The site on this DinB family protein from Lacibacter poses a mixed chemical problem. Several histidines, which can either stack against a side chain or hydrogen bond with it, sit beside aliphatic residues, with charges of both signs nearby. A binder has to cover the greasy parts without stranding the polar ones.

Target sequence: MQQLTALLDQLTAEQYQQPSAYLSGSTIGQHTRHIIELYQCLLNGYDQQSVCYDDRKRDVRIETDILLAKDFLHDISCNISKENIDLQLTGTYDQTAKEQLHIATNYYRELLYNYEHSIHHMALIRVGIKEVSTAVVADDFGIASSTIRHREQCAQ

Starting design, a 90-residue minibinder: GFTREMFEAVLEENRELYEEQRERLRAIAESLDVSVDEAFNMFDNTLFVLFAVYYEAGALNDVIVESIIRFGLDDIKDMLEDKKEEADAQ

The two are predicted to dock like this:
Amino acid sequence: MQQLTALLDQLTAEQYQQPSAYLSGSTIGQHTRHIIELYQCLLNGYDQQSVCYDDRKRDVRIETDILLAKDFLHDISCNISKENIDLQLTGTYDQTAKEQLHIATNYYRELLYNYEHSIHHMALIRVGIKEVSTAVVADDFGIASSTIRHREQCAQ
Amino acid sequence: GFTREMFEAVLEENRELYEEQRERLRAIAESLDVSVDEAFNMFDNTLFVLFAVYYEAGALNDVIVESIIRFGLDDIKDMLEDKKEEADAQ
């Protein structure tokens, strides 16, 4: 969250919304929106012990309003430290399946999923930045250094 | 840098996983009524770009390649949904 906020501080509203050829026409704002919406979906489902990412709240303002995006990143940061609890994850994980799947999971496992998802979008943002801006990012921006260790630990 | 030849070699080493993700992407593109060929091009471009970023950082390895291919499907689904939202808003 902090690395992404620091990047957004360096962008103009125009750069945030600029289509990138390297990203097949997508924008930094769109990738930022996907990160935010997935984290918000998890946090909104916490008290209900139920998460469905397919049903995540969509808010197109996030991809055009950089101040709103920074406010949401701040709110996520402030609310992410919670007790690990059991959750039910629902959704269609196979496009040929017509019925929802119900998977037992927990908050920390879903936080790890959101973290990995955000790192992938940040890697794409890193590419788009070179096209639209002179902004400087940390050398590890969007680079997962320990992804397999997290996955192996969780699978045990 | 990361070359097209290197890209093809990485995909060949991961052929089964890559083809599995392509078939899932076909179903997604069809369900969204968008060009399957365009979706495949976006997928290959996204994989290439991400492999290149990790290669330049000295962090590209078999584990990261697998992760990129698996998450690449979600990336393209998101991008296709974004394009559809833009079209619907017009």

All structures and binding effects here are predictions, not measurements, and may be mistaken. Each round edits the reference, meaning the best design so far, and is compared with it.

## Round 1: position 71

Changing F to T at position 71, in the binder's third helix, is disfavored by the calculation. The phenyl ring lies across target Y113, E116, H117 and H120, whereas threonine reaches only H120. It makes a hydrogen bond there, but that apparently cannot repay the lost coverage.

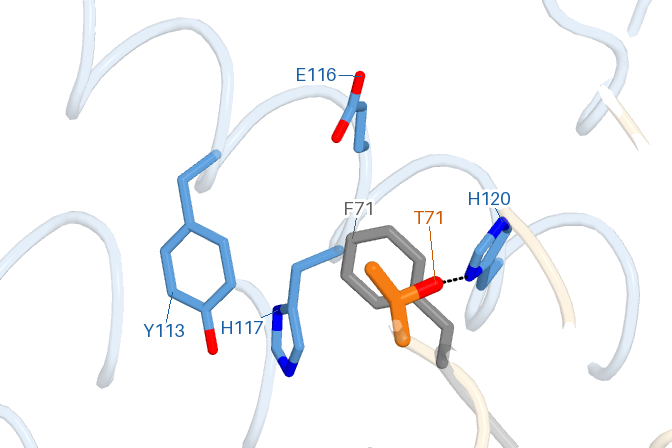
F to T at position 71 beside Y113, E116, H117 and H120, with the old side chain gray, the new one orange and target residues blue. Dashes in these pictures mark polar contacts in a single prediction; the discussion ignores those that don't recur across predictions.

## Round 2: position 28

I to V at position 28, in the first helix, is predicted to be harmless but no improvement. Both side chains rest against target Q95, so the extra carbon seems to matter little. The reference keeps isoleucine.

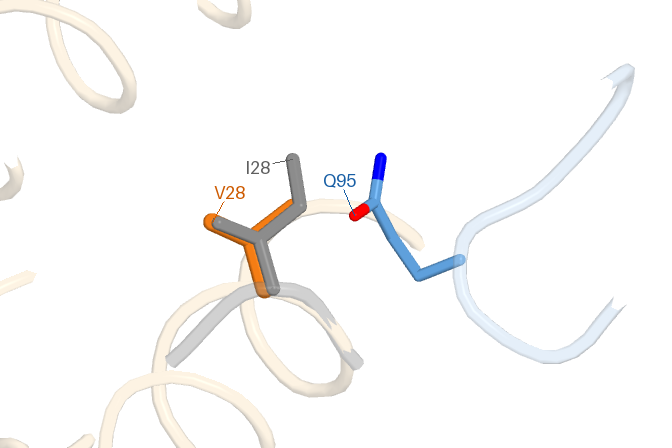
I to V at position 28, with target Q95.

## Round 3: positions 77, 78 and 86

The third helix takes K to Y at position 77, D to S at 78 and E to N at 86, a set predicted to be harmful. Tyrosine trades a salt bridge with target D54 for contact with Q95. Serine still touches target H34 but loses the R56 salt bridge and H121 hydrogen bond, and asparagine drops the bond to target Q30. Any of these polar losses could be responsible.

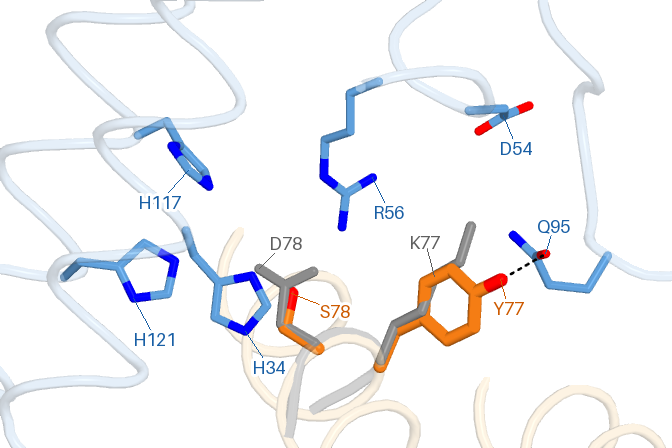
D to S at position 78 and K to Y at 77, near target H34, D54, R56 and Q95.

## Round 4: positions 45, 54 and 68

Together, N to E at position 45, Y to W at 54 and I to Q at 68 leave the prediction about level. In the second helix, glutamate gives up hydrogen bonds to target Y22 and S24, while tryptophan leaves the target's G142 to A144 loop for I119. Glutamine gains a bond to target H120. The changes may cancel, or each may be minor, and none is kept.

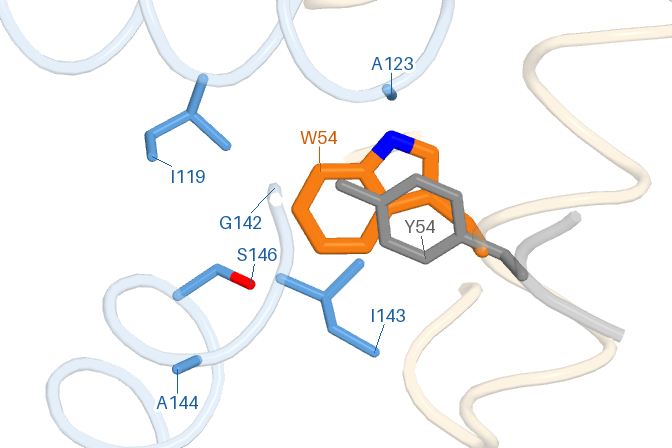
Y to W at position 54, with target I119 and the G142 to A144 loop.

## Round 5: position 75

The calculation favors D to H at position 75, in the third helix. Aspartate touches target L124, while histidine lies against both L124 and H121. A largely neutral ring plausibly suits a leucine neighbor better than a carboxylate, which is costly to strip of water. Binder F71 also shifts toward target H121, and binder T46 and V49 close in on L124. This becomes the reference.

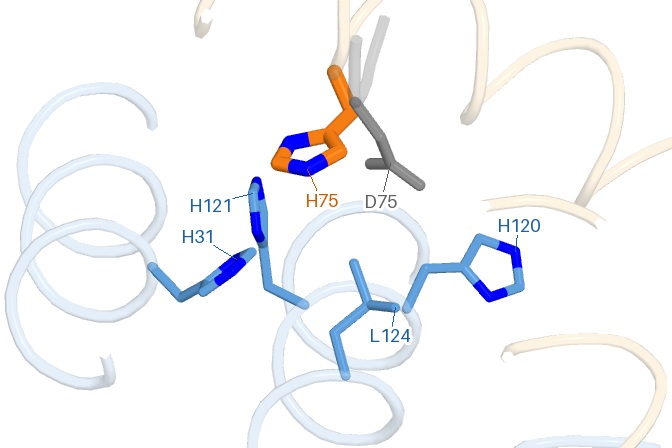
D to H at position 75, with target H120, H121 and L124.

## Round 6: positions 27, 45 and 85

A to V at position 27, N to Q at 45 and E to V at 85 are predicted to be harmless, with no net gain. V27 reaches target Q95, and Q45 keeps the bonds to target Y22 and S24 while adding the A21 backbone. V85 swaps a salt bridge with target R33 for contact with R58, but binder E86 picks up R33, perhaps compensating. The reference stands.

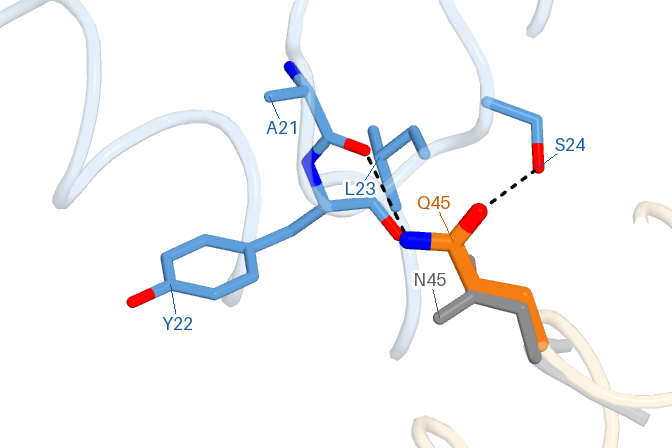
N to Q at position 45, beside target A21, Y22, L23 and S24.

## Round 7: positions 28, 66 and 71

Combining I to F at position 28, E to V at 66 and F to Y at 71 is strongly disfavored. Position 28 still touches target Q95, and 66 has no lasting contact either way. Tyrosine hydrogen bonds to target E116 and leaves H117, H121 and L124. Its hydroxyl may draw the ring out of a better seat, though the other edits could contribute.

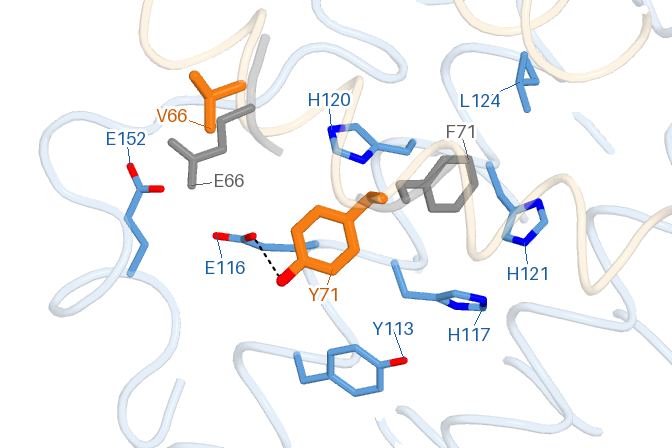
F to Y at position 71 and E to V at 66, with target E116, H117, H121, L124 and E152.

## Round 8: positions 74, 78 and 82

D to E at position 74, D to S at 78 and D to Q at 82 come out as harmful in the prediction. Position 74 has little contact to lose. Q82 turns an awkward like-charge approach to target E63 into a hydrogen bond, but gives up its bond to H34. Serine again forfeits the bridge to target R56, a suggestive echo of round 3.

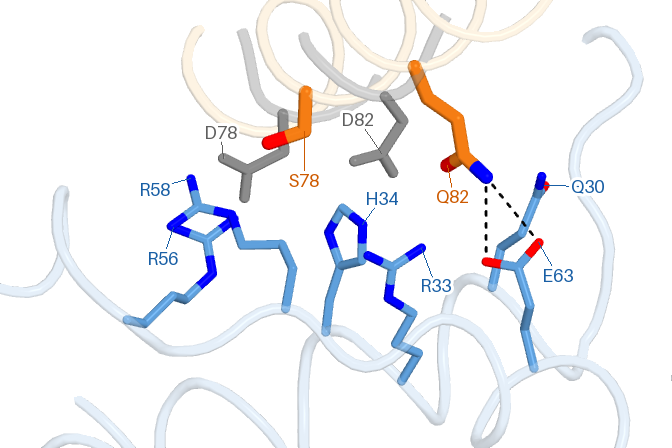
D to Q at position 82 and D to S at 78, near target H34, R56 and E63.

## Round 9: positions 49, 64 and 83

V to L at position 49, I to M at 64 and K to R at 83 are predicted to be helpful. Leucine keeps target L124 and V127 as partners and may fill the space beside them better. Arginine hydrogen bonds to the target S24 backbone, where lysine has no stable partner. Methionine leaves target I148 and only grazes H120 and A144. The credit cannot be divided, and all three enter the reference.

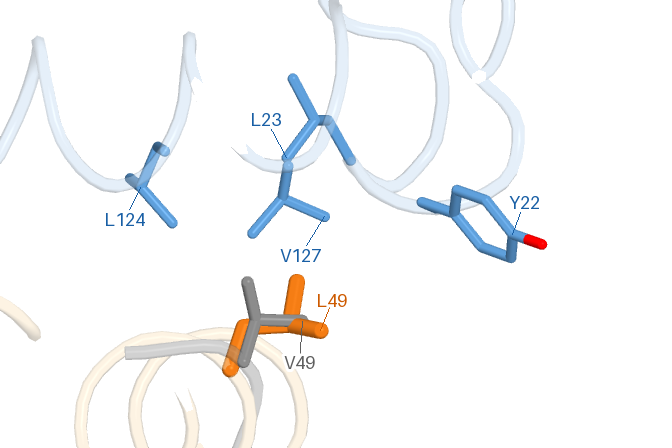
V to L at position 49, with target Y22, L23, L124 and V127.

## Round 10: positions 45, 57 and 71

The calculation strongly disfavors N to L at position 45 with A to D at 57 and F to Q at 71. Leucine cannot make asparagine's hydrogen bonds to target Y22 and S24. D57 exchanges contact with target I143 for a salt bridge to R126. Q71 bonds to target E116 but abandons H117, H121 and L124, much as tyrosine does. The new polar links evidently fail to cover the losses.

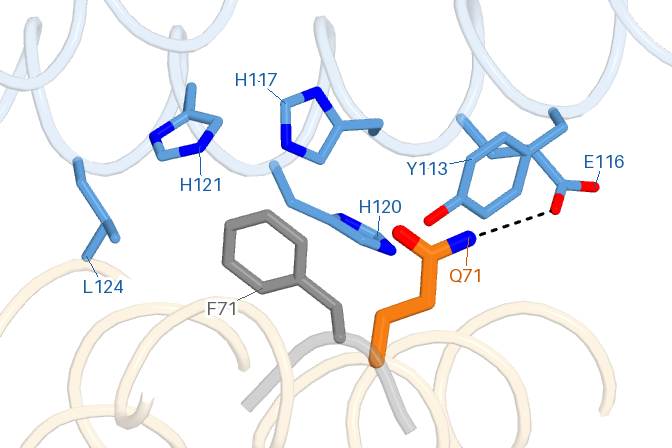
F to Q at position 71, among target E116, H117, H120, H121 and L124.

## Round 11: positions 45, 71 and 83

N to D at position 45, F to W at 71 and R to M at 83 are predicted to be very harmful. D45 loses the bonds to target Y22 and S24, and M83 loses its own to the S24 backbone. Tryptophan keeps phenylalanine's partners, but binder L49 slips off target V127 and L50 off H120. The larger ring may pry the surfaces apart, or the released loop may be the problem.

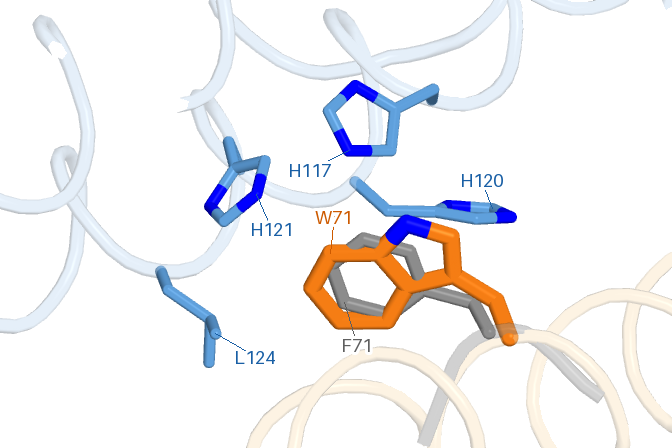
F to W at position 71, with target H117, H120, H121 and L124.

## Round 12: positions 45, 54 and 85

With N to H at position 45, Y to D at 54 and E to A at 85, the design is favored by the calculation. The edited residues' contacts do not explain why. H45 keeps only the bond to the target Y22 backbone, D54 gives up tyrosine's hold on target H120, A123, G142 and I143, and A85 loses the bridge to target R33. Elsewhere, binder A59 and V63 gain target R149, and binder M64 gains A144, so removing the ring may let that end settle closer. All three edits carry forward.

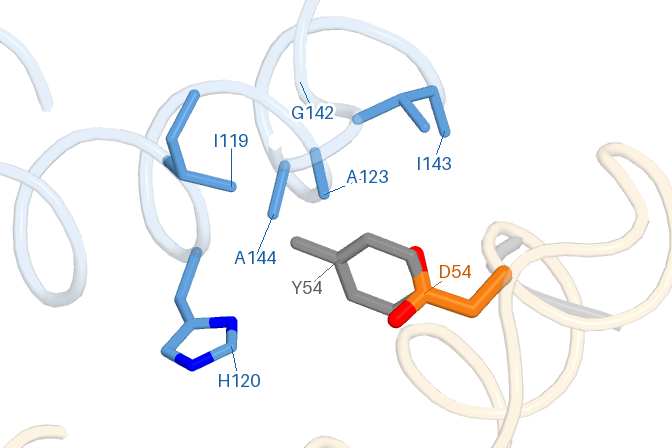
Y to D at position 54, near target H120, A123, G142 and I143.

## Round 13: positions 53, 67 and 86

V to N at position 53, S to G at 67 and E to L at 86 are disfavored. Asparagine gains contact with target A123 and a bond to the G142 backbone, and leucine removes a charge near target E63. Glycine, however, loses serine's hydrogen bond to target H120 and tends to loosen a helix, making it a reasonable suspect.

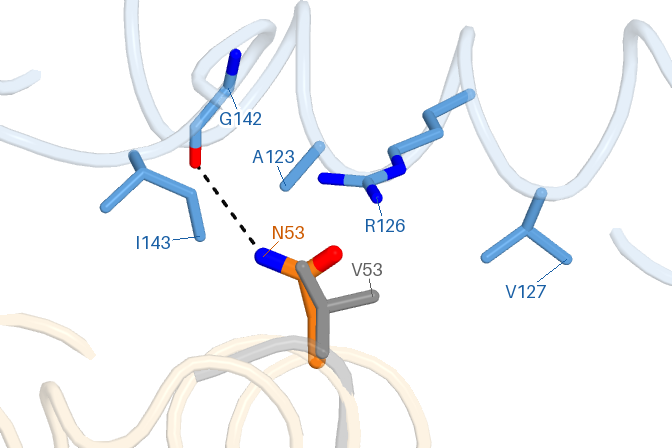
V to N at position 53, with target A123, R126, V127, G142 and I143.

## Round 14: positions 49, 78 and 82

Considerable harm is predicted for L to G at position 49, D to K at 78 and D to E at 82. Glycine strips away most of the contact with target L124 and V127. Lysine bonds to target H117 but puts a positive charge beside R56, replacing a salt bridge. E82 keeps target R33 and H34 while approaching the like-charged E63. Lost packing and repulsion probably add up.

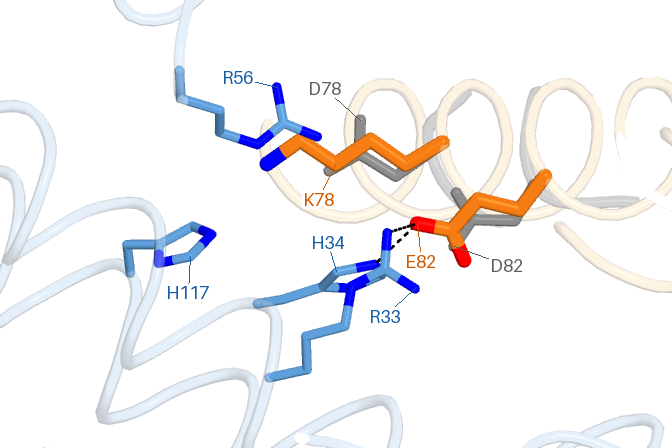
D to K at position 78 and D to E at 82, with target R33, H34, R56 and H117.

## Round 15: positions 28, 50 and 63

I to H at position 28, L to F at 50 and V to W at 63 are heavily disfavored. The calculation cannot place this binder reliably, so its new contacts are unknown. In the reference, I28 touches target Q95, L50 nestles against target H120, A123 and L124, and V63 meets target R149 and E152. Crowding by the larger rings is only a guess.

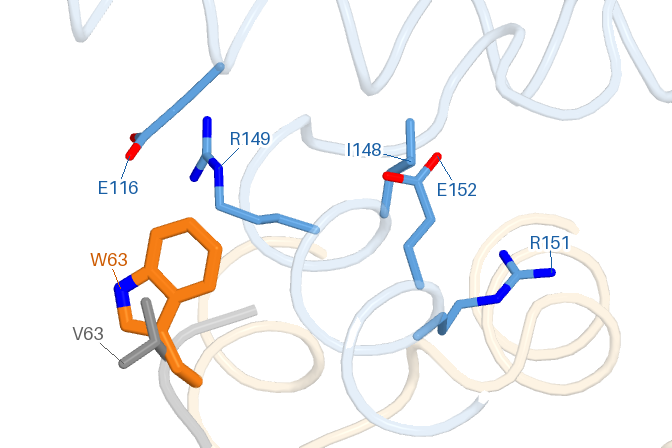
V to W at position 63, near target I148, R149, R151 and E152.

## Round 16: positions 46, 50 and 64

T to M at position 46, L to V at 50 and M to Y at 64 are predicted to be very harmful. Position 46 holds on to target L124, but the shorter V50 no longer reaches H120 or A123. Tyrosine exchanges target R149 for H120, and binder A59 and V63 also lose R149. The fit seems to loosen in both regions.

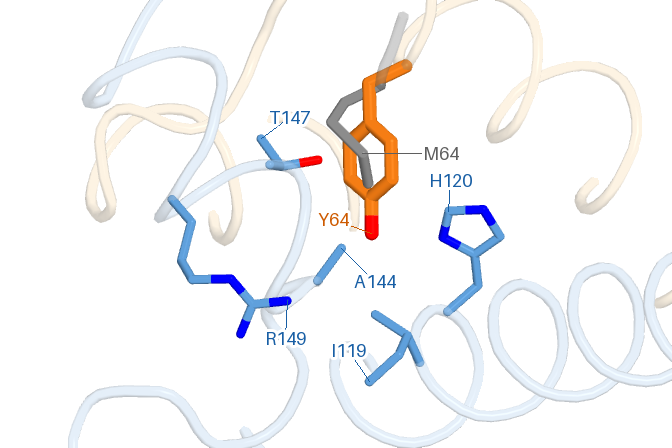
M to Y at position 64, with target H120, A144 and R149.

## Round 17: positions 24, 77 and 78

The calculation is roughly indifferent to R to E at position 24, K to F at 77 and D to N at 78. Positions 24 and 77 hardly engage the target before or after. Asparagine stays against target H34 and replaces the R56 salt bridge with a hydrogen bond. Set beside serine and lysine, this suggests that a polar link to R56 matters more than the charge itself. The reference is unchanged.

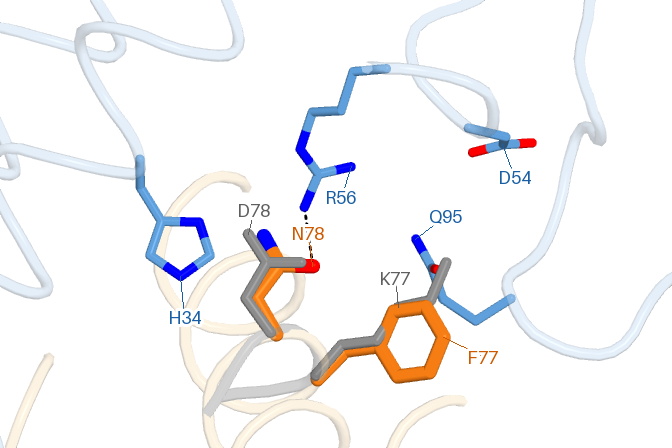
D to N at position 78 and K to F at 77, near target H34, D54, R56 and Q95.

## Round 18: position 71

On its own, F to M at position 71 is strongly disfavored by the calculation. Methionine keeps target H117 and H120 but slides toward Y113 and E116, away from H121 and L124. Binder H75 also loses L124. Hydrophobicity alone seems insufficient, and a flat, rigid ring probably fits these histidines better.

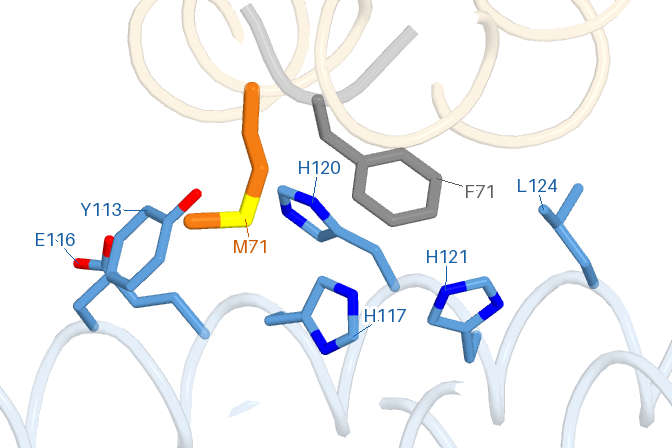
F to M at position 71, with target Y113, E116, H117, H120, H121 and L124.

## What the target wants

The best design overall carries the edits from rounds 5, 9 and 12. It is predicted to be far better than the start, with a confidently modelled interface.

Final design: GFTREMFEAVLEENRELYEEQRERLRAIAESLDVSVDEAFNMFDHTLFLLFAVDYEAGALNDVMVESIIRFGLDHIKDMLEDRKAEADAQ

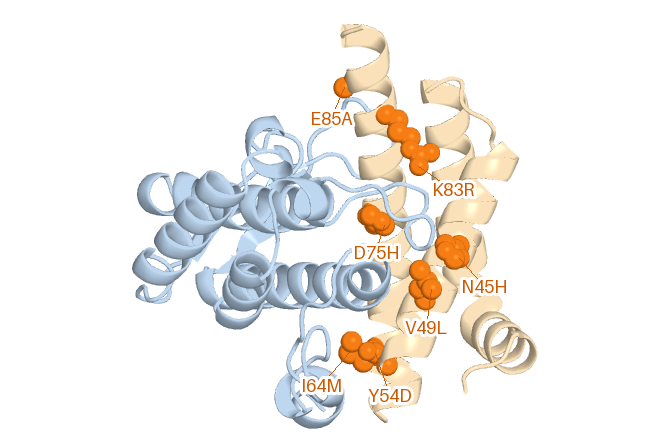
The final complex, with the target pale blue, the binder pale orange and side chains that differ from the start as orange spheres.

The predictions favor close, mostly nonpolar coverage of the target helix bearing H117, H120, H121, A123, L124 and V127. Binder F71 and H75 have the clearest support, since single edits test both. Every design that replaces F71 fares worse, and histidine beats aspartate at 75. Evidence from combined edits points to leucines at 49 and 50, with S67 hydrogen bonding to target H120.

Around that core, the predictions favor aspartate or asparagine at 78 facing target R56, and they retain D82 against target R33 and H34. Binder H45 and R83 bond to the backbone of target Y22 and S24, while binder A59, V63 and M64 cover target R149. Neither a ring at 54 nor a salt bridge from 85 appears necessary.

The changes to avoid, as far as the predictions show, are glycine in the contacting helices, a positive charge beside target R56, resizing L50, and trading core coverage for an extra hydrogen bond.